The target is a YbjN domain-containing protein from Pseudonocardia.

Target sequence: MGWDEIRELHVEFLAEQGFRPKVDDEGDIHFRYEGRHHFIMESQDDQYFHLLFPNFFPLATETEVEEAALAASAASRATKVAKVYLNPAQDNVSASVELLVGEPADVHAHFLRCLGIIGTATGKFLEEMSSRLAAATPAAG

Starting minibinder: MSSRYDRRDRKENRLFSRRSKSAASLQFFKYLLLIALLLGGDPARSATQAFFDFLQSDDDDDFFN

The two are predicted to dock like this:
Amino acid sequence: MGWDEIRELHVEFLAEQGFRPKVDDEGDIHFRYEGRHHFIMESQDDQYFHLLFPNFFPLATETEVEEAALAASAASRATKVAKVYLNPAQDNVSASVELLVGEPADVHAHFLRCLGIIGTATGKFLEEMSSRLAAATPAAG
Amino acid sequence: MSSRYDRRDRKENRLFSRRSKSAASLQFFKYLLLIALLLGGDPARSATQAFFDFLQSDDDDDFFN
């Protein structure tokens, strides 16, 4: 099954579930969940599902980058299925759910669960980051 | 030299480069969130929502031009 077919399958499913999916100018599926931008990313592998919640936590300082790398590792370890990671430029944090499936539609039975997993991983990252920066920044200023 | 798997990198870089928000505002909401998370409970939930409302307010049309 090619990506054009898989994309249509996911778009139809998302619309049926009440989301407002659209194909963006890069060919990925965009939709909002709880007001947040999510993407189902293109893949040439029809047994690979890739849900992305990008750029949810901007990083401005070297201390933030260092602590975010550790917080991302902790969130990934604590959350089934999810990845939390820094962008290559180390200027932001993203979360993803990336699964191998038998067929593209297999993920639909678990789609809301995948979104919940993204939310859980994001939440664990934020909690860990808060704790770490409080310990690393004993005074404001 | 970019990676062969850089679709996600391009998506992430593109979203960051669409800065409709000042750096000072981002830091303010970020640190407000981080402080509220230390308190937990309703303050943490409210601050998380406010942070994402601010951060994620970008117009969807930016992805479809």

Every structure and binding outcome here is a computed prediction, and none was measured.

## Candidate 1: positions 55 and 60

The first candidate changed the binder's L to N at position 55 and D to H at position 60. The leucine had rested on the target's F56 and P58, while the aspartate touched H30 and formed a salt bridge with R32.

These changes yielded a binder predicted to be about equivalent to the starting design, which remained the incumbent, or best so far. The asparagine hydrogen-bonded to the backbone of target N55, and the histidine found no steady partner. Neither original side chain seemed essential.

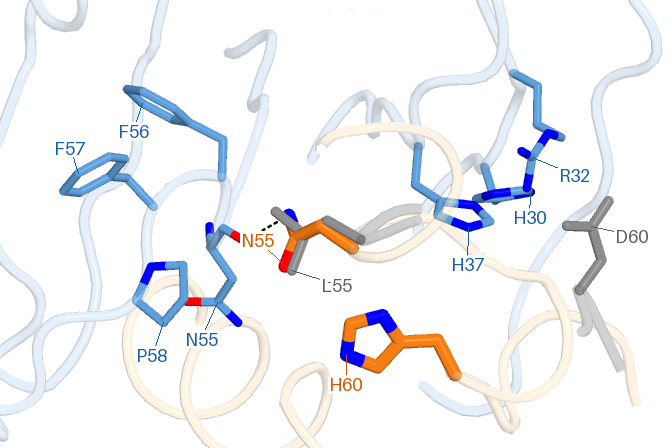
L to N at position 55 and D to H at position 60, with old side chains gray, new ones orange, and target residues including R32, N55 and F56 blue. Throughout, dashed lines are the polar contacts of just the one model drawn; the text follows the consensus of the predictions, so the two can differ.

## Candidate 2: positions 8 and 56

Next came R to I at position 8 and Q to H at position 56. The arginine had lain against the target's H50 and Y85 and paired with E98; the glutamine had touched R36 and H37.

The pair likely made the binder looser than the incumbent, according to the prediction. Histidine kept most of glutamine's contacts, but isoleucine reached only target L52, suggesting that position 8 was the costly change.

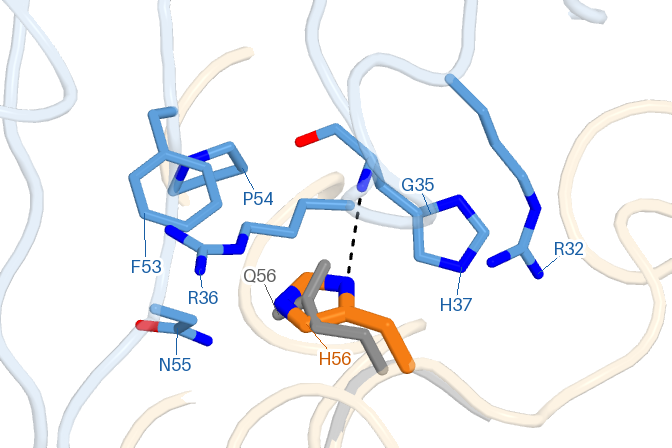
Q to H at position 56, near target R32, R36 and H37.

## Candidate 3: positions 38 and 51

This candidate combined L to H at position 38 with F to L at position 51. The old residues had touched the target's A134 and F57, respectively.

Swapped into the incumbent, the changes severely impaired predicted binding. The binder could not be placed reliably, leaving no contacts to explain why.

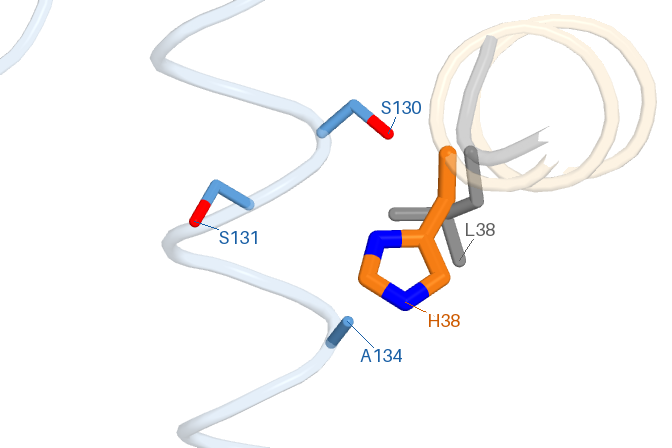
L to H at position 38, near target S130, S131 and A134.

## Candidate 4: positions 51 and 63

F to L at position 51, beside target F57, returned with F to Q at position 63, whose ring had lain against target H30, H37 and F39.

When introduced, the pair greatly weakened predicted binding, again without a trustworthy structure. The shared leucine at position 51 became a suspect, though it was never tested alone.

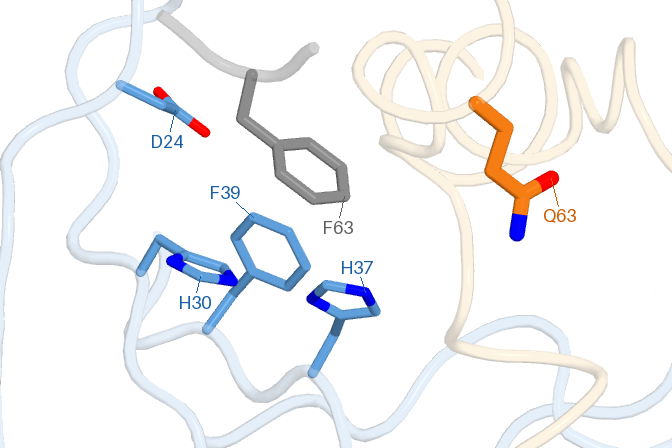
F to Q at position 63, overlaid on the incumbent's pose beside target H30, H37 and F39.

## Candidate 5: positions 38, 52 and 56

Here L to Q at position 38, beside target A134, joined F to L at position 52 and Q to H at position 56, beside target H37. The phenylalanine had nestled among the target's R36, F53, F56, T122 and L126.

Together they yielded a far looser binder in the prediction. The new glutamine hydrogen-bonded to target S130 and the histidine reached F53, but the leucine retained only R36 and F56. It probably underfilled the space the ring had occupied.

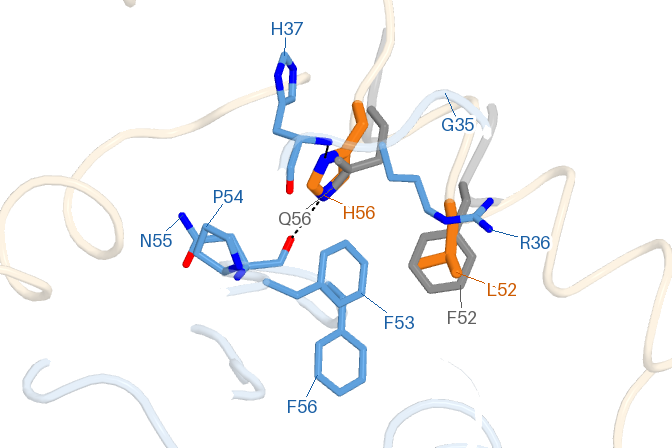
Q to H at position 56 and F to L at position 52, near target R36, H37, F53 and F56.

## Candidate 6: positions 16, 38 and 56

L to Q at position 38 and Q to H at position 56 were tried again, now with F to Q at position 16, where the ring had touched target D91.

The trio likely made the binder tighter, as modelled, and this became the incumbent. Binder Q16 kept the D91 contact and hydrogen-bonded to target N92, binder Q38 bonded to target S130, and binder H56 reached target F53. Glutamine plausibly suited these polar neighbors better than oily side chains did. The result also pointed to position 52 as the previous candidate's problem.

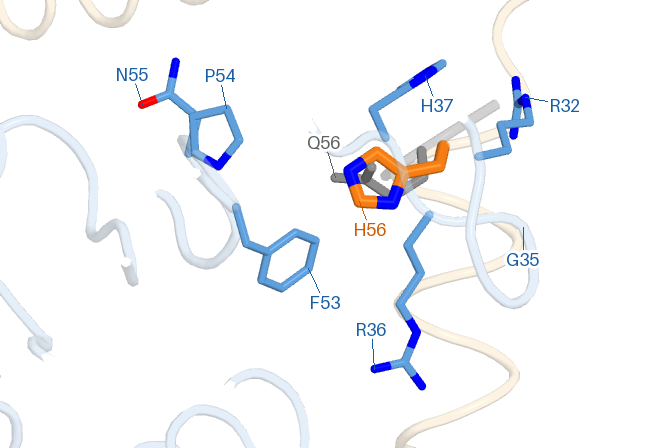
Q to H at position 56, beside target R36, H37 and F53.

## Candidate 7: positions 19 and 26

The changes were R to Q at position 19 and L to I at position 26. The arginine, in a loop, had grazed the target's P58 and N92, and the leucine had leaned on P58.

Swapped into the incumbent, they boosted predicted binding and were kept. Isoleucine stayed on P58, while glutamine made no lasting contact. Elsewhere, binder Y5 gained a hydrogen bond to target E98 as binder R8 lost its salt bridge there. The local contacts did not explain the gain.

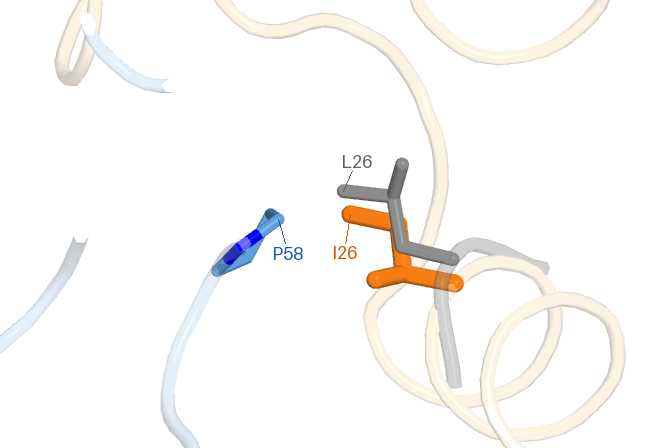
L to I at position 26, beside target P58.

## Candidate 8: positions 60 and 61

D to T at position 60 and D to Q at position 61 replaced acids that had only brushed the target's H37 and H30, respectively.

When introduced, they had essentially no effect on predicted binding, and the incumbent stayed. Neither new residue engaged the target steadily, consistent with both positions being peripheral.

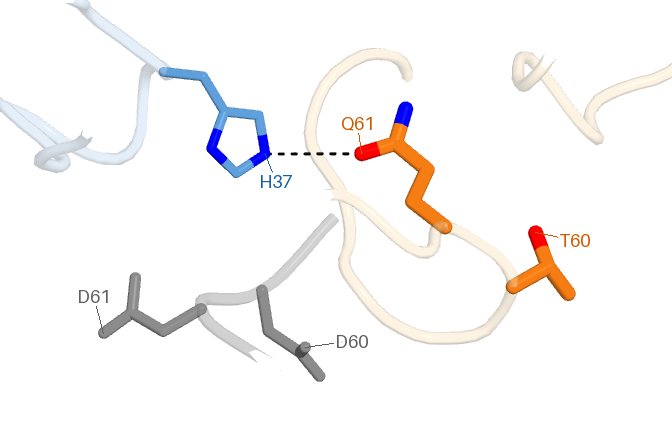
D to T at position 60 and D to Q at position 61 near target H37, with the old binder overlaid on the new pose.

## Candidate 9: positions 8 and 38

R to Y at position 8 came with Q to N at position 38. The arginine had contacted the target's H50, L52 and Y85; the glutamine had bonded to both the backbone and side chain of S130.

Applied to the binder, they yielded much looser predicted binding. Tyrosine found no stable partner, and the shorter asparagine lost the backbone bond. Either loss could have mattered.

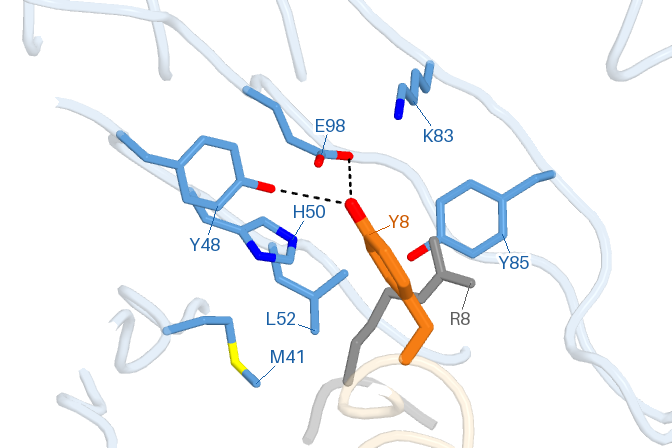
R to Y at position 8, near target H50, L52 and Y85.

## Candidate 10: positions 8 and 64

R to Q at position 8 replaced the same arginine, alongside F to M at position 64, whose ring had touched target H30, H37 and F39.

The computed result was likely neither tighter nor looser, so the incumbent stood. Glutamine hydrogen-bonded to the target's H50 and Y85, and methionine settled against K22, D24 and H30. Isoleucine and tyrosine had both lost H50 and Y85, so reaching those residues appeared more important at position 8 than carrying a charge.

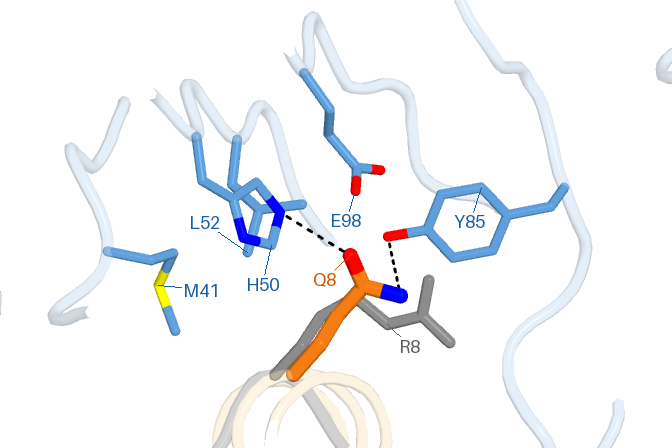
R to Q at position 8, near target H50, Y85 and E98.

## Candidate 11: positions 5 and 11

This candidate carried Y to W at position 5 and K to Y at position 11. The old tyrosine had hydrogen-bonded to target K83 and E98, and the lysine had formed salt bridges with target D24, E26 and D28.

Swapped in, the changes sharply impaired modelled binding. Tryptophan shifted to the target's Y85 and P88. The new tyrosine hydrogen-bonded to D24 and D28, but a neutral ring cannot balance an acidic cluster, a plausible source of the loss.

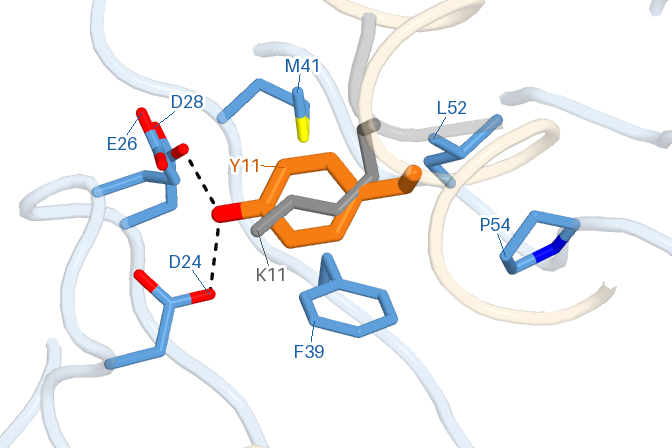
K to Y at position 11, among target D24, E26, D28 and F39.

## Candidate 12: positions 10, 26 and 52

R to F at position 10, I to V at position 26 and F to Y at position 52 came together. The arginine had lacked a steady partner, the isoleucine had touched target P58, and the phenylalanine had spanned from target R36 to L126.

When introduced, they weakened predicted binding. The new phenylalanine touched the target's E26 and valine kept P58, but tyrosine lost T122 and L126, as leucine had earlier. That largely nonpolar site may have accommodated a hydroxyl poorly.

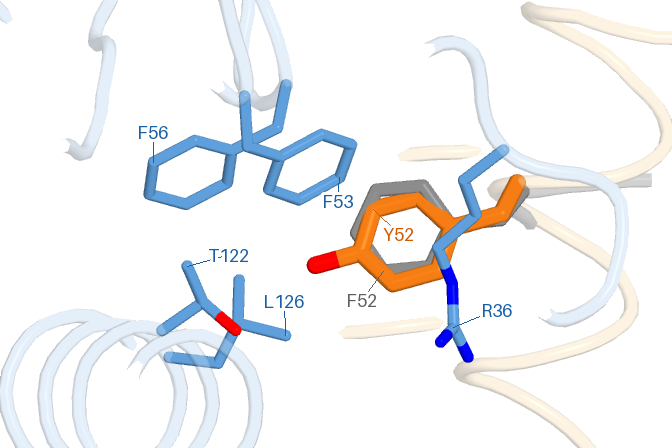
F to Y at position 52, with target R36, F53, F56, T122 and L126.

## Candidate 13: positions 16, 30 and 38

Next were Q to T at position 16, K to I at position 30 and Q to V at position 38. The glutamines had bonded to target N92 and S130. The lysine had lain along target F57, bonded to the P58 backbone and paired with E64.

The set yielded a binder predicted to be far looser, with no dependable structure. Shorter, branched side chains might have missed those polar partners, but blame could not be assigned.

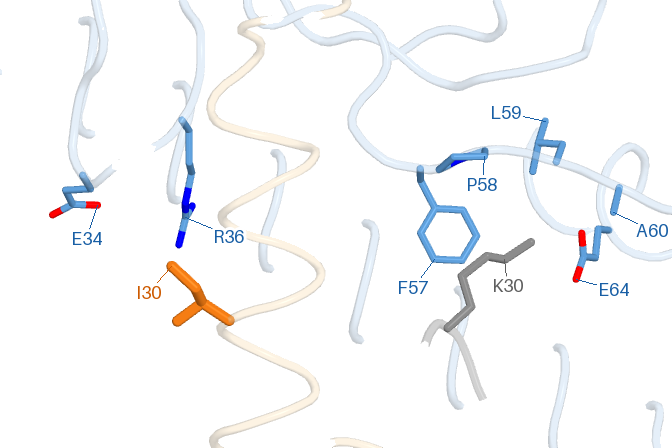
K to I at position 30, overlaid on the incumbent's pose near target F57, P58 and E64.

## Candidate 14: positions 7 and 30

R to G at position 7 accompanied K to Q at position 30. The arginine had formed salt bridges with the target's D28 and E42, and the lysine with E64.

By prediction, these likely made the binder looser than the incumbent. Glycine merely grazed target M41, while glutamine kept F57 and the P58 backbone bond but lost E64. Giving up charge pairing at both sites probably contributed.

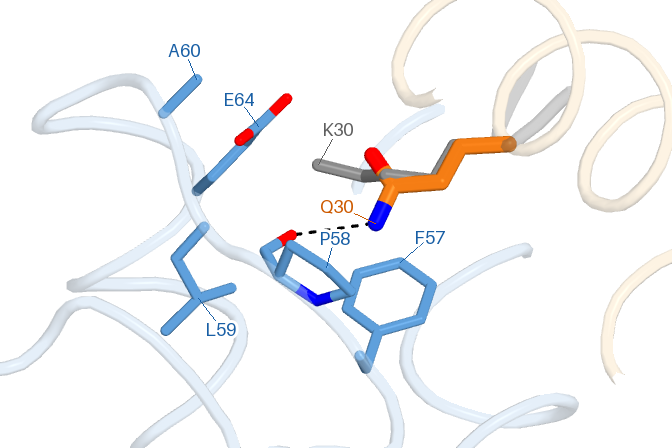
K to Q at position 30, near target F57, P58 and E64.

## Candidate 15: positions 12 and 55

E to F at position 12 was paired with L to A at position 55. The glutamate had hydrogen-bonded to target Y85 and S94; the leucine had rested on target F56 and P58.

Swapped into the incumbent, the changes impaired predicted binding. Phenylalanine touched more of the target, including L52, P54 and P88, but lost those hydrogen bonds, and alanine made no steady contact. Since position 55 had tolerated asparagine, the missing glutamate was the likelier cause.

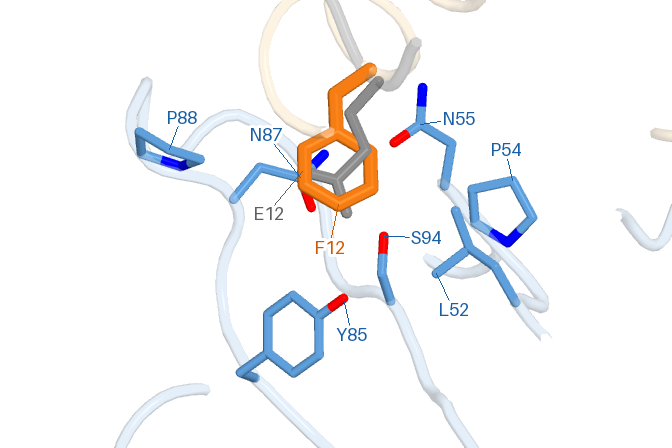
E to F at position 12, among target P54, Y85, N87 and S94.

## Candidate 16: positions 34 and 37

L to K at position 34 and L to G at position 37 altered the binder's second helix. The first leucine had touched target F57, the second target L126, and both S130.

When introduced, they greatly reduced predicted binding. Lysine turned toward the target's L133 and T137, and glycine offered only a backbone bond to S130. Lost hydrophobic packing was a likely reason, and glycine can also destabilize a helix.

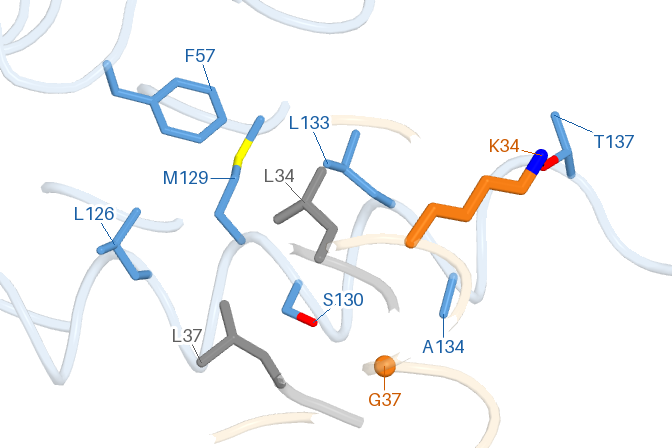
L to K at position 34 and L to G at position 37, near target F57, L126, S130 and T137.

## Candidate 17: positions 16 and 30

Q to Y at position 16 and K to Y at position 30 replaced the residues that had bonded to target N92 and E64, respectively.

The tyrosines yielded a much looser binder in the prediction, and its placement was too uncertain to interpret. Every replacement of binder K30 had now accompanied a decline, although never in isolation.

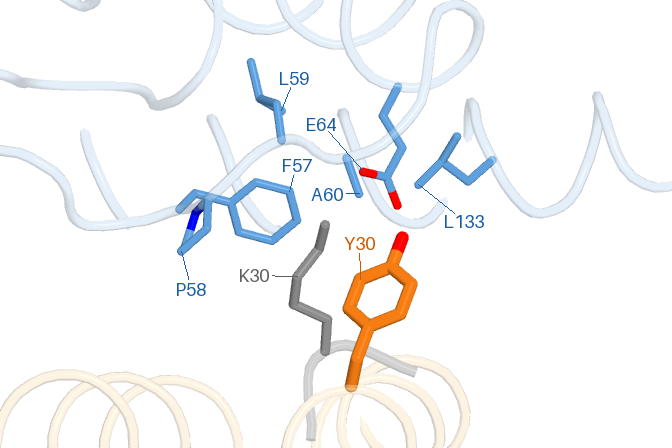
K to Y at position 30, overlaid on the incumbent's pose near target F57, P58 and E64.

## Candidate 18: positions 27 and 51

Q to E at position 27 came with F to Y at position 51. The glutamine had touched target A60 and hydrogen-bonded to E64, while the phenylalanine had only skimmed target F56 and P58.

The pair likely made the binder tighter, as modelled, and both changes were kept. Tyrosine hydrogen-bonded to the backbone of target F56. Glutamate sat near the like-charged E64, normally unfavorable, so the tyrosine was the more plausible contributor, though neither was tested alone.

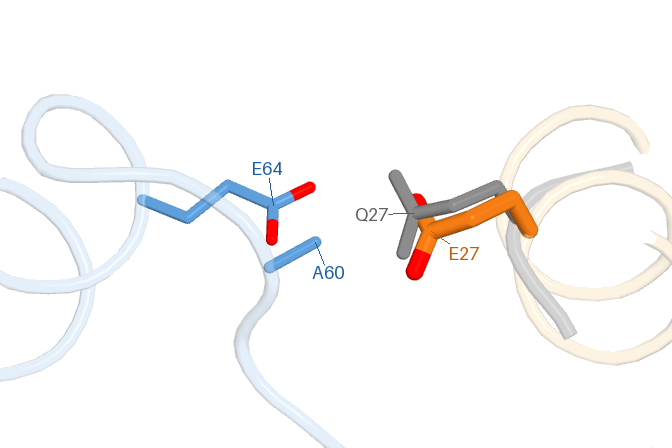
Q to E at position 27, near target A60 and E64.

## What this target wants

Candidate 18 was the overall best, predicted to bind far better than the start. It carried F to Q at position 16, R to Q at 19, L to I at 26, Q to E at 27, L to Q at 38, F to Y at 51 and Q to H at 56.

Final sequence: MSSRYDRRDRKENRLQSRQSKSAASIEFFKYLLLIALQLGGDPARSATQAYFDFLHSDDDDDFFN

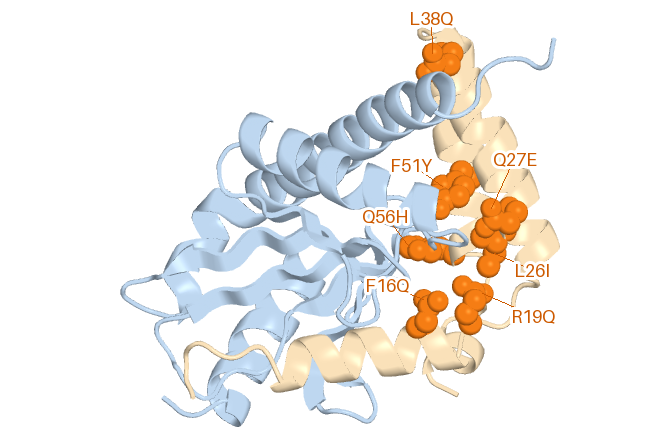
The final complex, with the target pale blue, the binder pale orange and side chains that differ from the start as orange spheres.

Because changes came in groups, each position's lesson is an inference. On the binder's first helix, the predictions favored positive residues at 7 and 11 facing the target's acidic patch around D28. They also favored hydrogen-bonding side chains: arginine or glutamine at 8, glutamate at 12 and glutamine at 16.

On the second helix, they favored lysine at 30 for target E64, leucines at 34 and 37 for target F57 and L126, and glutamine at 38 for target S130. On the third, they favored an aromatic ring at 51, possibly best as tyrosine, and phenylalanine at 52. Positions 60, 61 and 64 looked forgiving.

The predictions argued against removing the charges at 7, 11 and 30, shrinking the hydrophobic anchors, or trading well-placed polar side chains for bulky rings, even rings that touched more of the target.